Q: The target is a dATP/dGTP diphosphohydrolase N-terminal domain-containing protein from a marine sediment metagenome.

Target sequence: MPLVEDTLGRALYGAFGRAVRNSVNSNNGEYCAIYAASLAWILEQEGANYWGTRGEFDWNVLVELCVDAIRVAKSEGYPEYLSDGVLEAERIMREMGHEV

Starting nanobody, numbered sequentially along the chain: QVQLVESGGGLVQAGGTLKLSCAASGSTSGIVAMAWYRQAPGKQRELVASIYLLGGTTYADSVKGRFTISKDNAENTLYLRMNSLKPEDTAVYYCKAYAFEDDFLLAYWGQGTQVTVSS

The predicted pose of the binder on its target:
């Protein structure tokens, strides 16, 4: 049975990942830029430590979702003030071994 | 909930080709990745290939160059084209989907389809 704090963390990742997925599916460059920066930071801090108590979870699913968000952001464009966040997300994904 | 139904398995001679299909139905809008796994008798289930939301793919070393994973998003159908089949590829092949549902990323499994490769 998961701990209460662990359950909250999984809920935050689930809801956040869903928002990222929705942004990727809608080709929304601005939201993809925002969510890529946040998701990459979370994955850098906590990537291997958070797996759900329901169903099987492959952390590479979230990493690939972040990669997808970066690619949509670059393809569709985003406001300049988001550039540092996107560049940081790219750095983090490259350090994890992913081409972006 | 997501339901997965595999088909296309069967008996084939070494060197042959098979194409597996996996039809996804139900609440499929949350799917972010799909994969094929296989399990030979007496062995652990192993990842064969994965495909992610925008088409990125991964393959087990043992199948690289011989197997191709693909997905038809309009039909919500996952495929595995298996070329140059070897007796070692004999296994039950399972379709898997990762989908966001409520607050969690969940995994769904199909029932499996038998692939038997004879020499």
């Amino acid at each position: 049975m998961p701990l209460v704090e662990d359950t909250l963390g999984r809920a935050l990742y689930g809801a956040f990942g869903r928002a990222v997925r929705n942004s990727v599916n809608s080709n929304n460059g601005e939201y993809c830029a925002i969510y890529a920066a946040s998701l990459a930071w979370i994955l850098e801090q906590e990537g291997a430590n958070y797996w759900g108590t329901r169903g099987e979870f492959d952390w590479n699913v979230l990493v690939e979702l972040c990669v997808d968000a970066i690619r949509v952001a670059k393809s569709e464009g985003y406001p300049e003030y988001l550039s540092d966040g996107v560049l940081e997300a790219e750095r983090i994904m490259r350090e994890m071994g992913h081409e972006v | 909930q997501v339901q997965l139904v595999e088909s296309g398995g069967g008996l084939v001679q070494a060197g042959g080709t098979l194409k597996l299909s996996c039809a996804a139905s139900g609440s499929t809008s949350g799917i972010v990745a799909m994969a094929w796994y296989r399990q030979a008798p007496g062995k652990q289930r192993e990842l064969v290939a994965s495909i992610y939301l925008l088409g990125g793919t991964t393959y087990a070393d043992s199948v690289k160059g011989r197997f191709t994973i693909s997905k038809d998003n309009a039909e919500n159908t996952l495929y595995l084209r298996m070329n140059s089949l070897k007796p070692e590829d004999t296994a039950v092949y399972y379709c898997k989907a990762y989908a966001f549902e409520d607050d969690f990323l969940l995994a769904y499994w199909g029932q499996g389809t038998q692939v038997t490769v004879s020499s």

A: All structures and binding outcomes here are computed predictions, and none comes from an assay.

Q: The first variant makes the binder edits Ser29Ala in CDR1, Leu53Asn and Leu54Tyr in CDR2, and Tyr98Glu in CDR3. The old residues have no reliable modelled contacts. How does it bind compared with the starting sequence?

A: It is predicted to bind more weakly. Neither design settles into a dependable pose, so contacts cannot explain why. The starting sequence remains the parent.

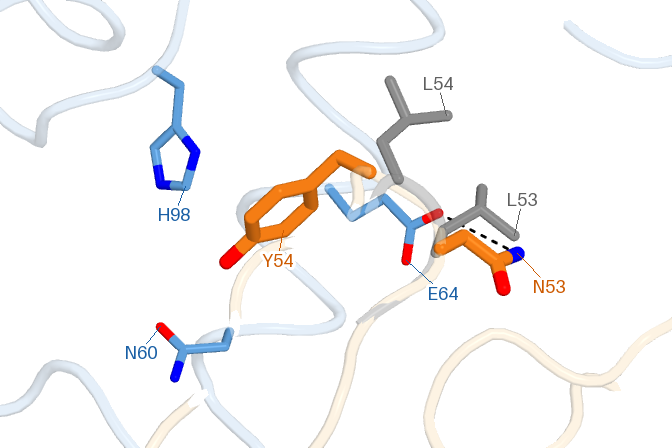
Leu54Tyr and Leu53Asn near target Asn60, Glu64 and His98, with the old binder overlaid on the new pose, old side chains gray, new ones orange and target residues blue. The close-ups each come from a single predicted structure, whose polar contacts are dashed; the text goes by what most predictions agree on, which may be fewer bonds.

Q: Next come Val32Ile in CDR1 and Phe100Pro, Asp102Asn and Phe104Tyr in CDR3, again without known partners. Does this variant retain less affinity than the parent sequence?

A: Yes, its predicted affinity is lower. Proline could restrict the shape of CDR3, but the placement is too uncertain to assign a cause.

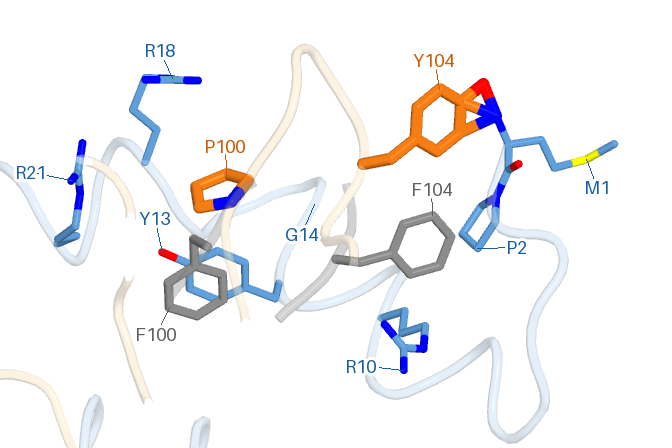
Phe100Pro and Phe104Tyr with target Arg10, Tyr13, Gly14 and Arg18.

Q: Do Ser29Arg, Leu54Val, Tyr98Gly and Leu105Lys, at positions with no established contacts, damage binding?

A: They do; predicted binding suffers. The variant adds positive charge and sheds hydrophobic surface, but no trustworthy pose shows whether either matters.

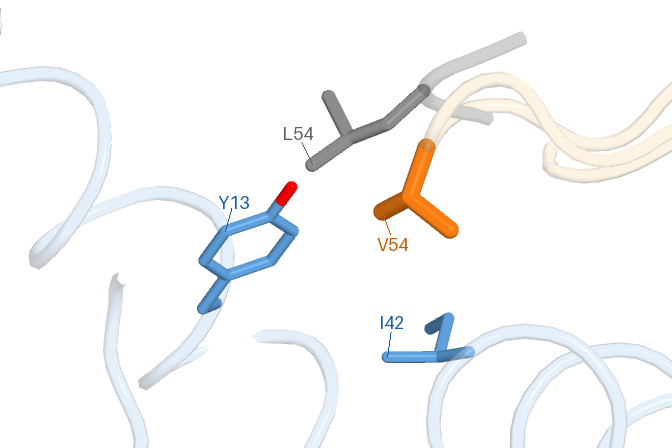
Leu54Val in an overlay with target Tyr13 and Ile42.

Q: Are Tyr52Ala, Tyr98His, Asp103Asn and Leu105Phe likely to hurt the interaction? These old residues also lack defined partners.

A: Yes, they are expected to hurt it. The docking remains unresolved and offers no explanation, and the parent sequence is unchanged.

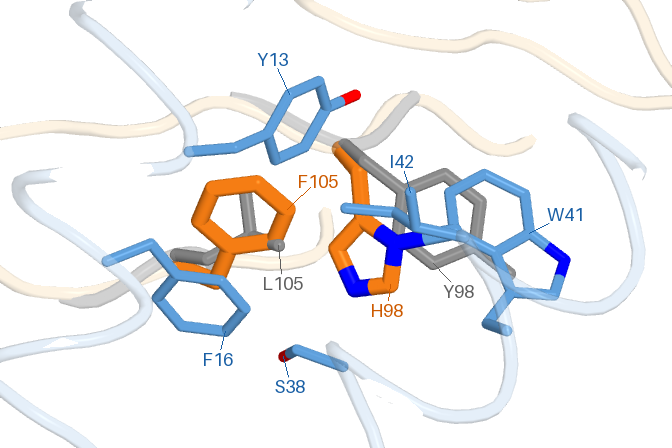
Leu105Phe and Tyr98His in an overlay with target Tyr13, Phe16 and Trp41.

Q: Take Gly30Glu in CDR1 with Ala99Ser, Leu105Trp and Ala107Trp in CDR3, where contacts are likewise undefined. Better, worse or a tie?

A: Far better in the prediction, and this becomes the parent sequence. A clear pose emerges. Binder Trp105 lies against target Val4, Tyr13, Val61 and Leu62, and its backbone hydrogen-bonds to that of target Arg10. Trp107 rests on target Arg10, Glu56 and Phe57, hydrogen-bonding to Glu56. Glu30 forms a salt bridge and a backbone hydrogen bond with target Arg21, while Ser99 has no lasting contact.

The broad tryptophan rings plausibly anchor CDR3 while the glutamate complements a basic helix, though no edit can be credited alone.

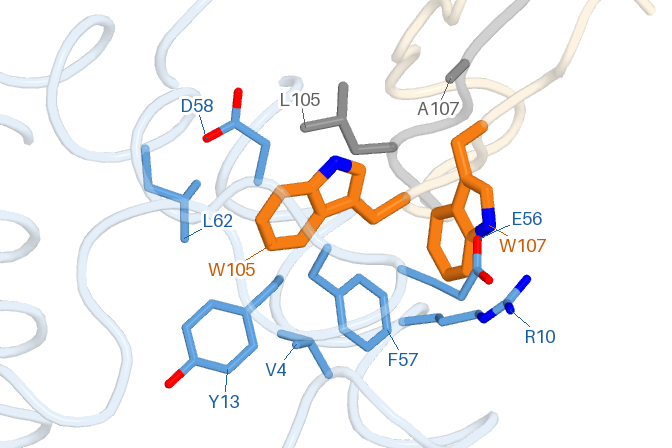
Leu105Trp and Ala107Trp with target Arg10, Tyr13, Glu56, Phe57 and Leu62.

Q: Now consider Thr58His, Tyr98Gly, Phe104Arg and Trp107Leu. Binder Thr58 grazes target Asn60. Tyr98 meets target Phe57, Asp58 and Val61, hydrogen-bonding to the Asp58 backbone. Phe104 covers target Thr7, Arg10 and Ala11, and Trp107 sits by target Glu56. How does this variant bind?

A: Much more weakly than the parent sequence, by prediction, and the pose becomes uncertain. Losing three aromatic side chains probably strips away packing, and Arg104 could repel target Arg10.

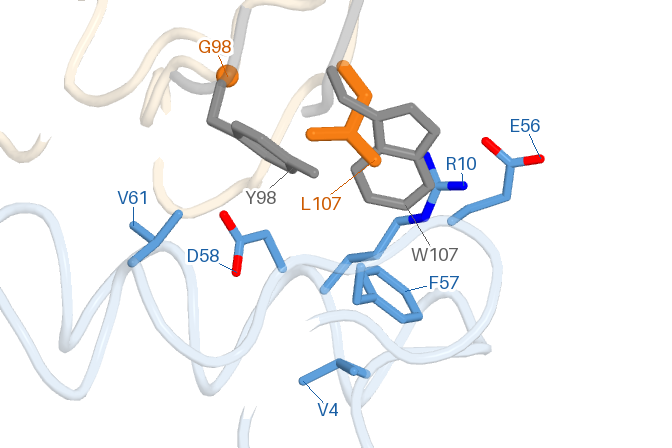
Trp107Leu and Tyr98Gly in an overlay with target Arg10, Glu56, Phe57, Asp58 and Val61.

Q: The next edits are Tyr52Arg, Thr58Leu, Phe100Leu and Phe104Met. Binder Tyr52 hydrogen-bonds to target Asp58 and touches Asn60, Val61 and Glu64. Phe100 sits against target Gly14, Gly17, Arg18, Val61 and Leu65, while Thr58 and Phe104 are as before. Is less affinity retained?

A: Yes, far less is predicted, with no reliable pose. Glycines leave a helix surface open to a flat ring, which leucine may cover poorly. The other edits could contribute just as much.

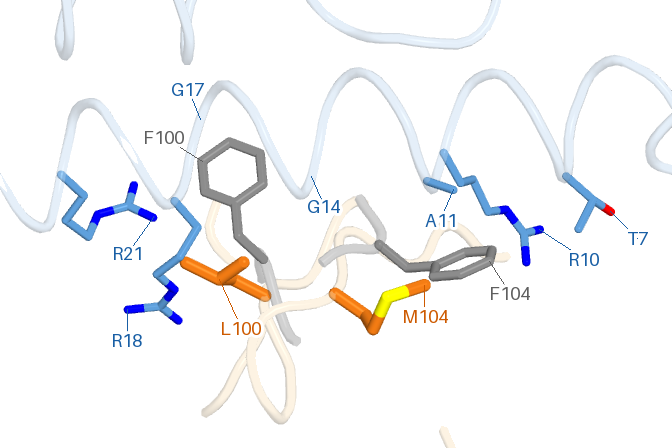
Phe100Leu and Phe104Met with target Thr7, Arg10, Ala11, Gly14, Gly17 and Arg18.

Q: Assess Tyr98Thr, Asp102Ala, Asp103Asn and Trp107Asp. Binder Asp102 only brushes target Arg18, whereas Asp103 salt-bridges to it and also meets target Ala15, with a hydrogen bond between their backbones. Tyr98 and Trp107 lie along the target's Glu56 to Asp58 loop. Is binding damaged?

A: It is; computed binding suffers badly, and the placement is no longer clear. Likely reasons are the loss of two aromatic side chains, the neutralized partner for target Arg18, and a new acid near target Glu56.

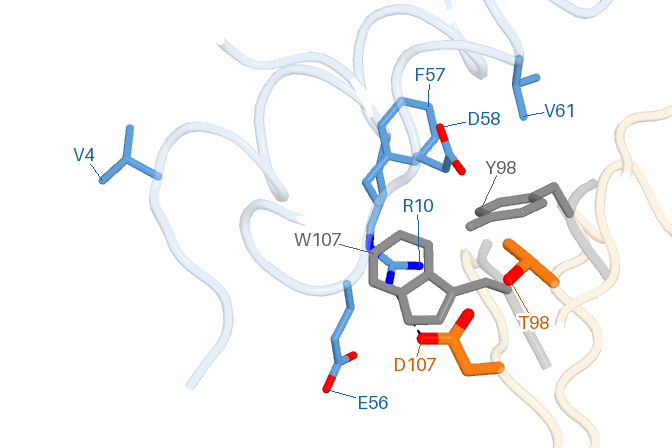
Trp107Asp and Tyr98Thr with target Arg10, Glu56, Phe57, Asp58 and Val61.

Q: Would Ser29Gly, Ser50Gly, Leu53Trp and Asp103Ala hurt the interaction? The binder's Ser29 and Ser50 skim target Arg21 and Asp58, respectively. Leu53 leans on target Arg21, and Asp103 pairs with target Arg18.

A: Yes, they are predicted to hurt it greatly, leaving no dependable pose. Alanine cannot form the salt bridge, and tryptophan may crowd target Arg21, but these effects cannot be separated.

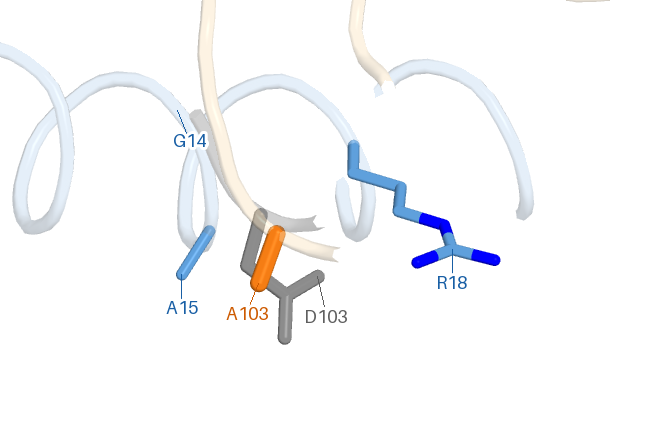
Asp103Ala in an overlay with target Gly14, Ala15 and Arg18.

Q: Tyr98Asp and Phe100Val replace two binder rings that both touch target Val61. Is that better, worse or a tie?

A: Far worse, as modelled. Asp98 makes only glancing contact with target Asp58 and Val61. Val100 keeps target Gly14, Gly17 and Arg18 but no longer reaches Val61 or Leu65. Binder Ala33 gains contact with target Val61 and Trp105 with target Gly14, yet binder Lys96 loses its salt bridge and Trp109 its hydrogen bond to target Glu56. The shorter side chains probably underfill the interface, and Asp98 brings negative charge to an acidic loop.

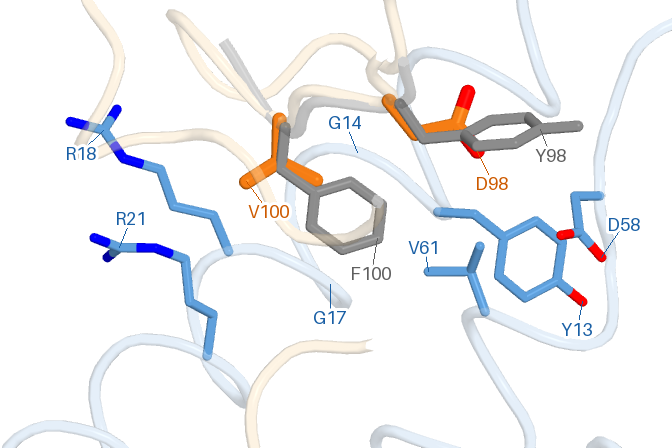
Phe100Val and Tyr98Asp with target Gly14, Gly17, Arg18, Asp58 and Val61.

Q: Then come Tyr98His and Leu106Trp. Binder Tyr98 holds its hydrogen bond to the target Asp58 backbone, and Leu106 is at the fringe of target Arg10. How does this variant compare with the parent sequence?

A: It is predicted to bind more tightly and becomes the new parent sequence. His98 stays against target Asp58 and Val61 but gives up the hydrogen bond and the Phe57 contact. Trp106 still only skims target Arg10, and binder Glu30 loses its backbone hydrogen bond to target Arg21.

These contacts do not explain the gain. Histidine does preserve a ring, but it also appears in the earlier, weaker variant with Tyr52Ala, so any benefit may depend on context.

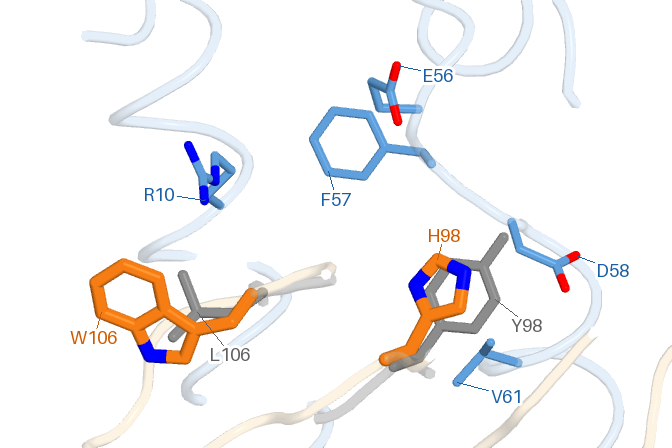
Tyr98His and Leu106Trp with target Arg10, Phe57, Asp58 and Val61.

Q: With Trp106Tyr and Trp107Ala, is less affinity retained? Binder Trp106 has little contact, while Trp107 spans target Arg10, Glu56 and Phe57.

A: Yes, much less is expected, and the pose turns unreliable. Trp107Ala is the likelier cause, since a methyl group replaces neither the ring's packing nor its hydrogen bond, though the edit is not isolated.

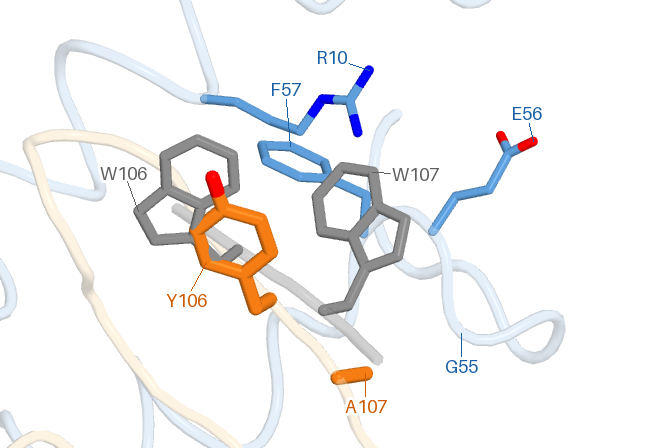
Trp107Ala and Trp106Tyr with target Arg10, Gly55, Glu56 and Phe57.

Q: Do Tyr52Ile and Leu54Ser damage binding? Binder Tyr52 hydrogen-bonds to target Asp58, and Leu54 nestles against target Val24 and Asp68.

A: They do; predicted binding falls sharply, without a well-defined pose. Isoleucine lacks the ring and hydroxyl, and serine may be too short to cover target Val24. This suggests that CDR2 helps hold the complex together.

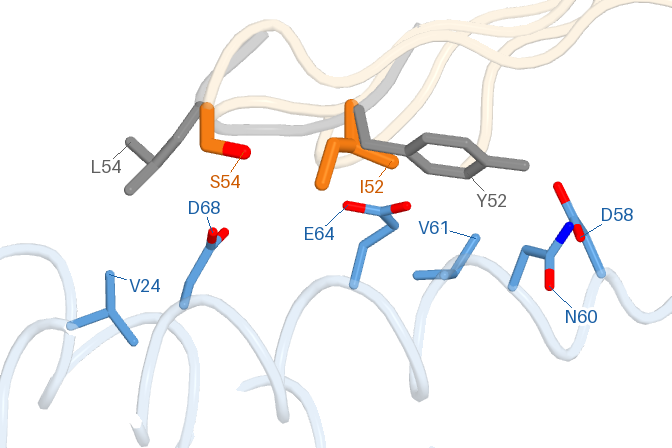
Tyr52Ile and Leu54Ser in an overlay with target Val24, Asp58, Val61, Glu64 and Asp68.

Q: Are Glu30Gly, Tyr52Phe, Phe104Pro and Trp105Leu likely to hurt? In this parent sequence, Glu30 salt-bridges to target Arg18 and Arg21, and Tyr52 and Phe104 keep their earlier partners. Trp105 touches target Arg10, Tyr13, Phe57, Asp58, Val61 and Leu62.

A: Yes, severely in the prediction, and no convincing pose remains. The edits remove the acid, the hydroxyl and much aromatic surface. Proline may also distort the backbone beside binder residue 105, which normally hydrogen-bonds to target Arg10.

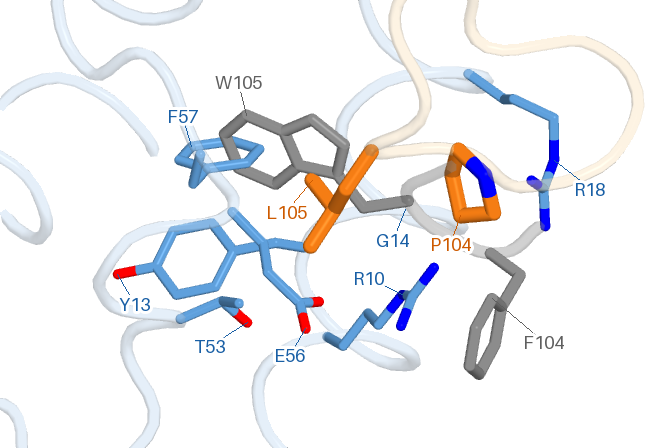
Trp105Leu and Phe104Pro with target Arg10, Tyr13, Gly14 and Phe57.

Q: Another variant combines Ser50Leu, Tyr52Phe, Leu54Ile and Trp105Leu. Binder Ser50 is just within reach of target Asp58, and the others have the contacts already described. Better, worse or a tie?

A: Far worse by prediction, with an unresolved pose. Tyr52Phe and Trp105Leu recur here with Glu30 and Phe104 intact. That points toward the lost hydroxyl or the lost tryptophan, although Leu50 or Ile54 could also fit poorly.

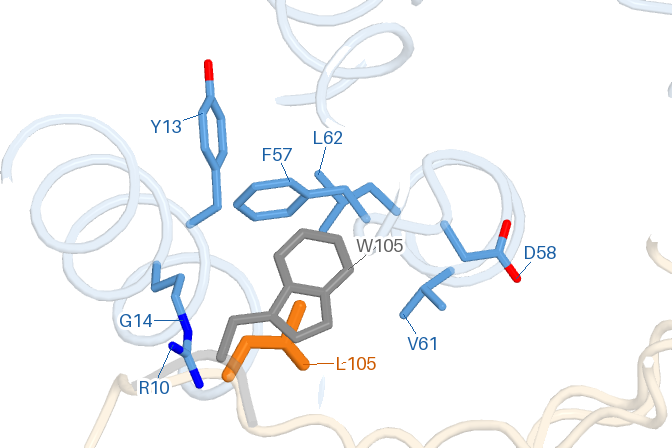
Trp105Leu in an overlay with target Arg10, Tyr13, Phe57, Val61 and Leu62.

Q: How does the variant with Ser29Val and Leu54Pro bind? Binder Ser29 brushes target Arg21, and Leu54 meets target Val24 and Asp68.

A: It is modelled as binding far more weakly than the parent sequence, with no clear placement. Proline may bend CDR2 and forfeit the leucine's packing, though Val29 could share the blame.

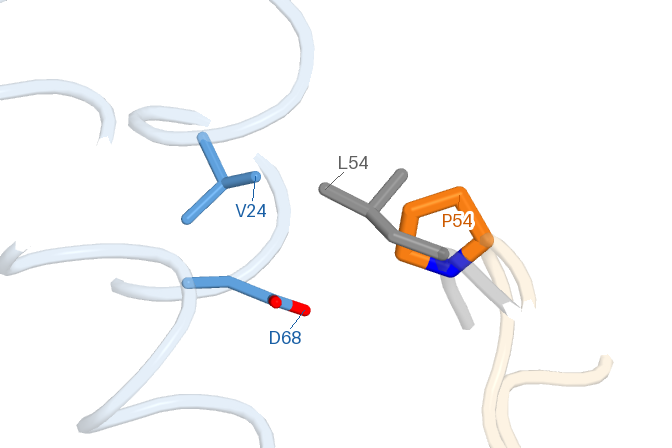
Leu54Pro in an overlay with target Val24 and Asp68.

Q: Consider Leu53Asp, Leu54Arg, Asp102Tyr and Trp107Tyr. Binder Leu53 rests on target Arg21, Leu54 on target Val24 and Asp68, and Trp107 on target Arg10, Glu56 and Phe57, while Asp102 grazes target Arg18. Is less affinity retained?

A: Yes, the predicted loss is large. Asp53 gains a salt bridge to target Arg21 but sits near the like-charged target Asp68. Arg54 keeps the leucine's partners, and Tyr102 finds no stable contact. Tyr107 touches target Glu56 and Phe57 and hydrogen-bonds to their backbone, but misses Arg10.

Binder Glu30 also loses its salt bridge to target Arg18, and binder Lys96 loses its bonds to target Glu56. Repulsion and these losses probably outweigh the new pairing.

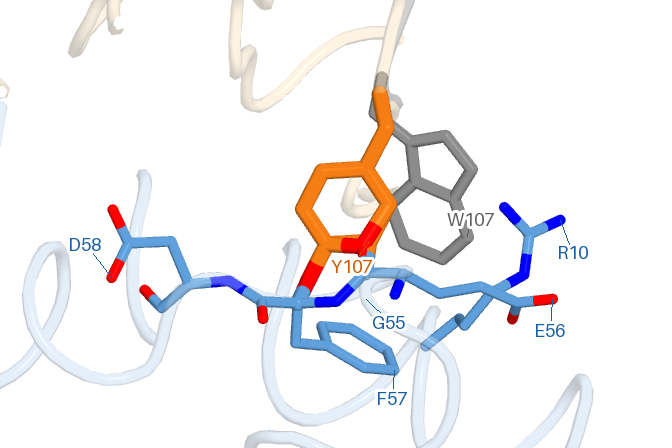
Trp107Tyr with target Arg10, Gly55, Glu56, Phe57 and Asp58.

Q: Which design is best overall?

A: The parent sequence carrying Gly30Glu, Tyr98His, Ala99Ser, Leu105Trp, Leu106Trp and Ala107Trp. It has a confidently modelled interface and is predicted to bind far better than the start.

Final sequence: QVQLVESGGGLVQAGGTLKLSCAASGSTSEIVAMAWYRQAPGKQRELVASIYLLGGTTYADSVKGRFTISKDNAENTLYLRMNSLKPEDTAVYYCKAHSFEDDFWWWYWGQGTQVTVSS

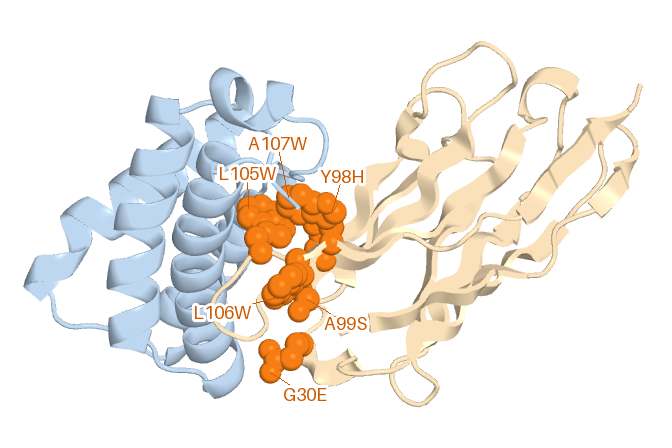
The whole final complex, with the target pale blue, the binder pale orange and side chains that differ from the start as orange spheres.

Q: What does this target want from a binder?

A: The predictions favor an aromatic CDR3. Binder Phe100 covers the helix at target Gly14 and Gly17, and Phe104 lies by target Thr7 and Ala11. Trp105 reaches target Tyr13, Val61 and Leu62, while Trp107 spans target Arg10 to Phe57. A ring at binder position 98 suits target Asp58 and Val61, with histidine and the peripheral Trp106 favored as a pair.

Around that core, they favor complementary charges: binder Glu30 and Asp103 facing the target's Arg18 and Arg21 patch, and Lys96 facing target Glu56, which also accepts a hydrogen bond from framework Trp109. In CDR2, they favor Tyr52 for its bond to target Asp58, and leucines at 53 and 54 against target Arg21 and Val24.

Since every variant combines edits, the preference at each position is an inference. The predictions argue against shrinking the aromatic anchors, removing those charged partners, putting proline in the contact loops, or placing acids beside target Glu56, Asp58 or Asp68.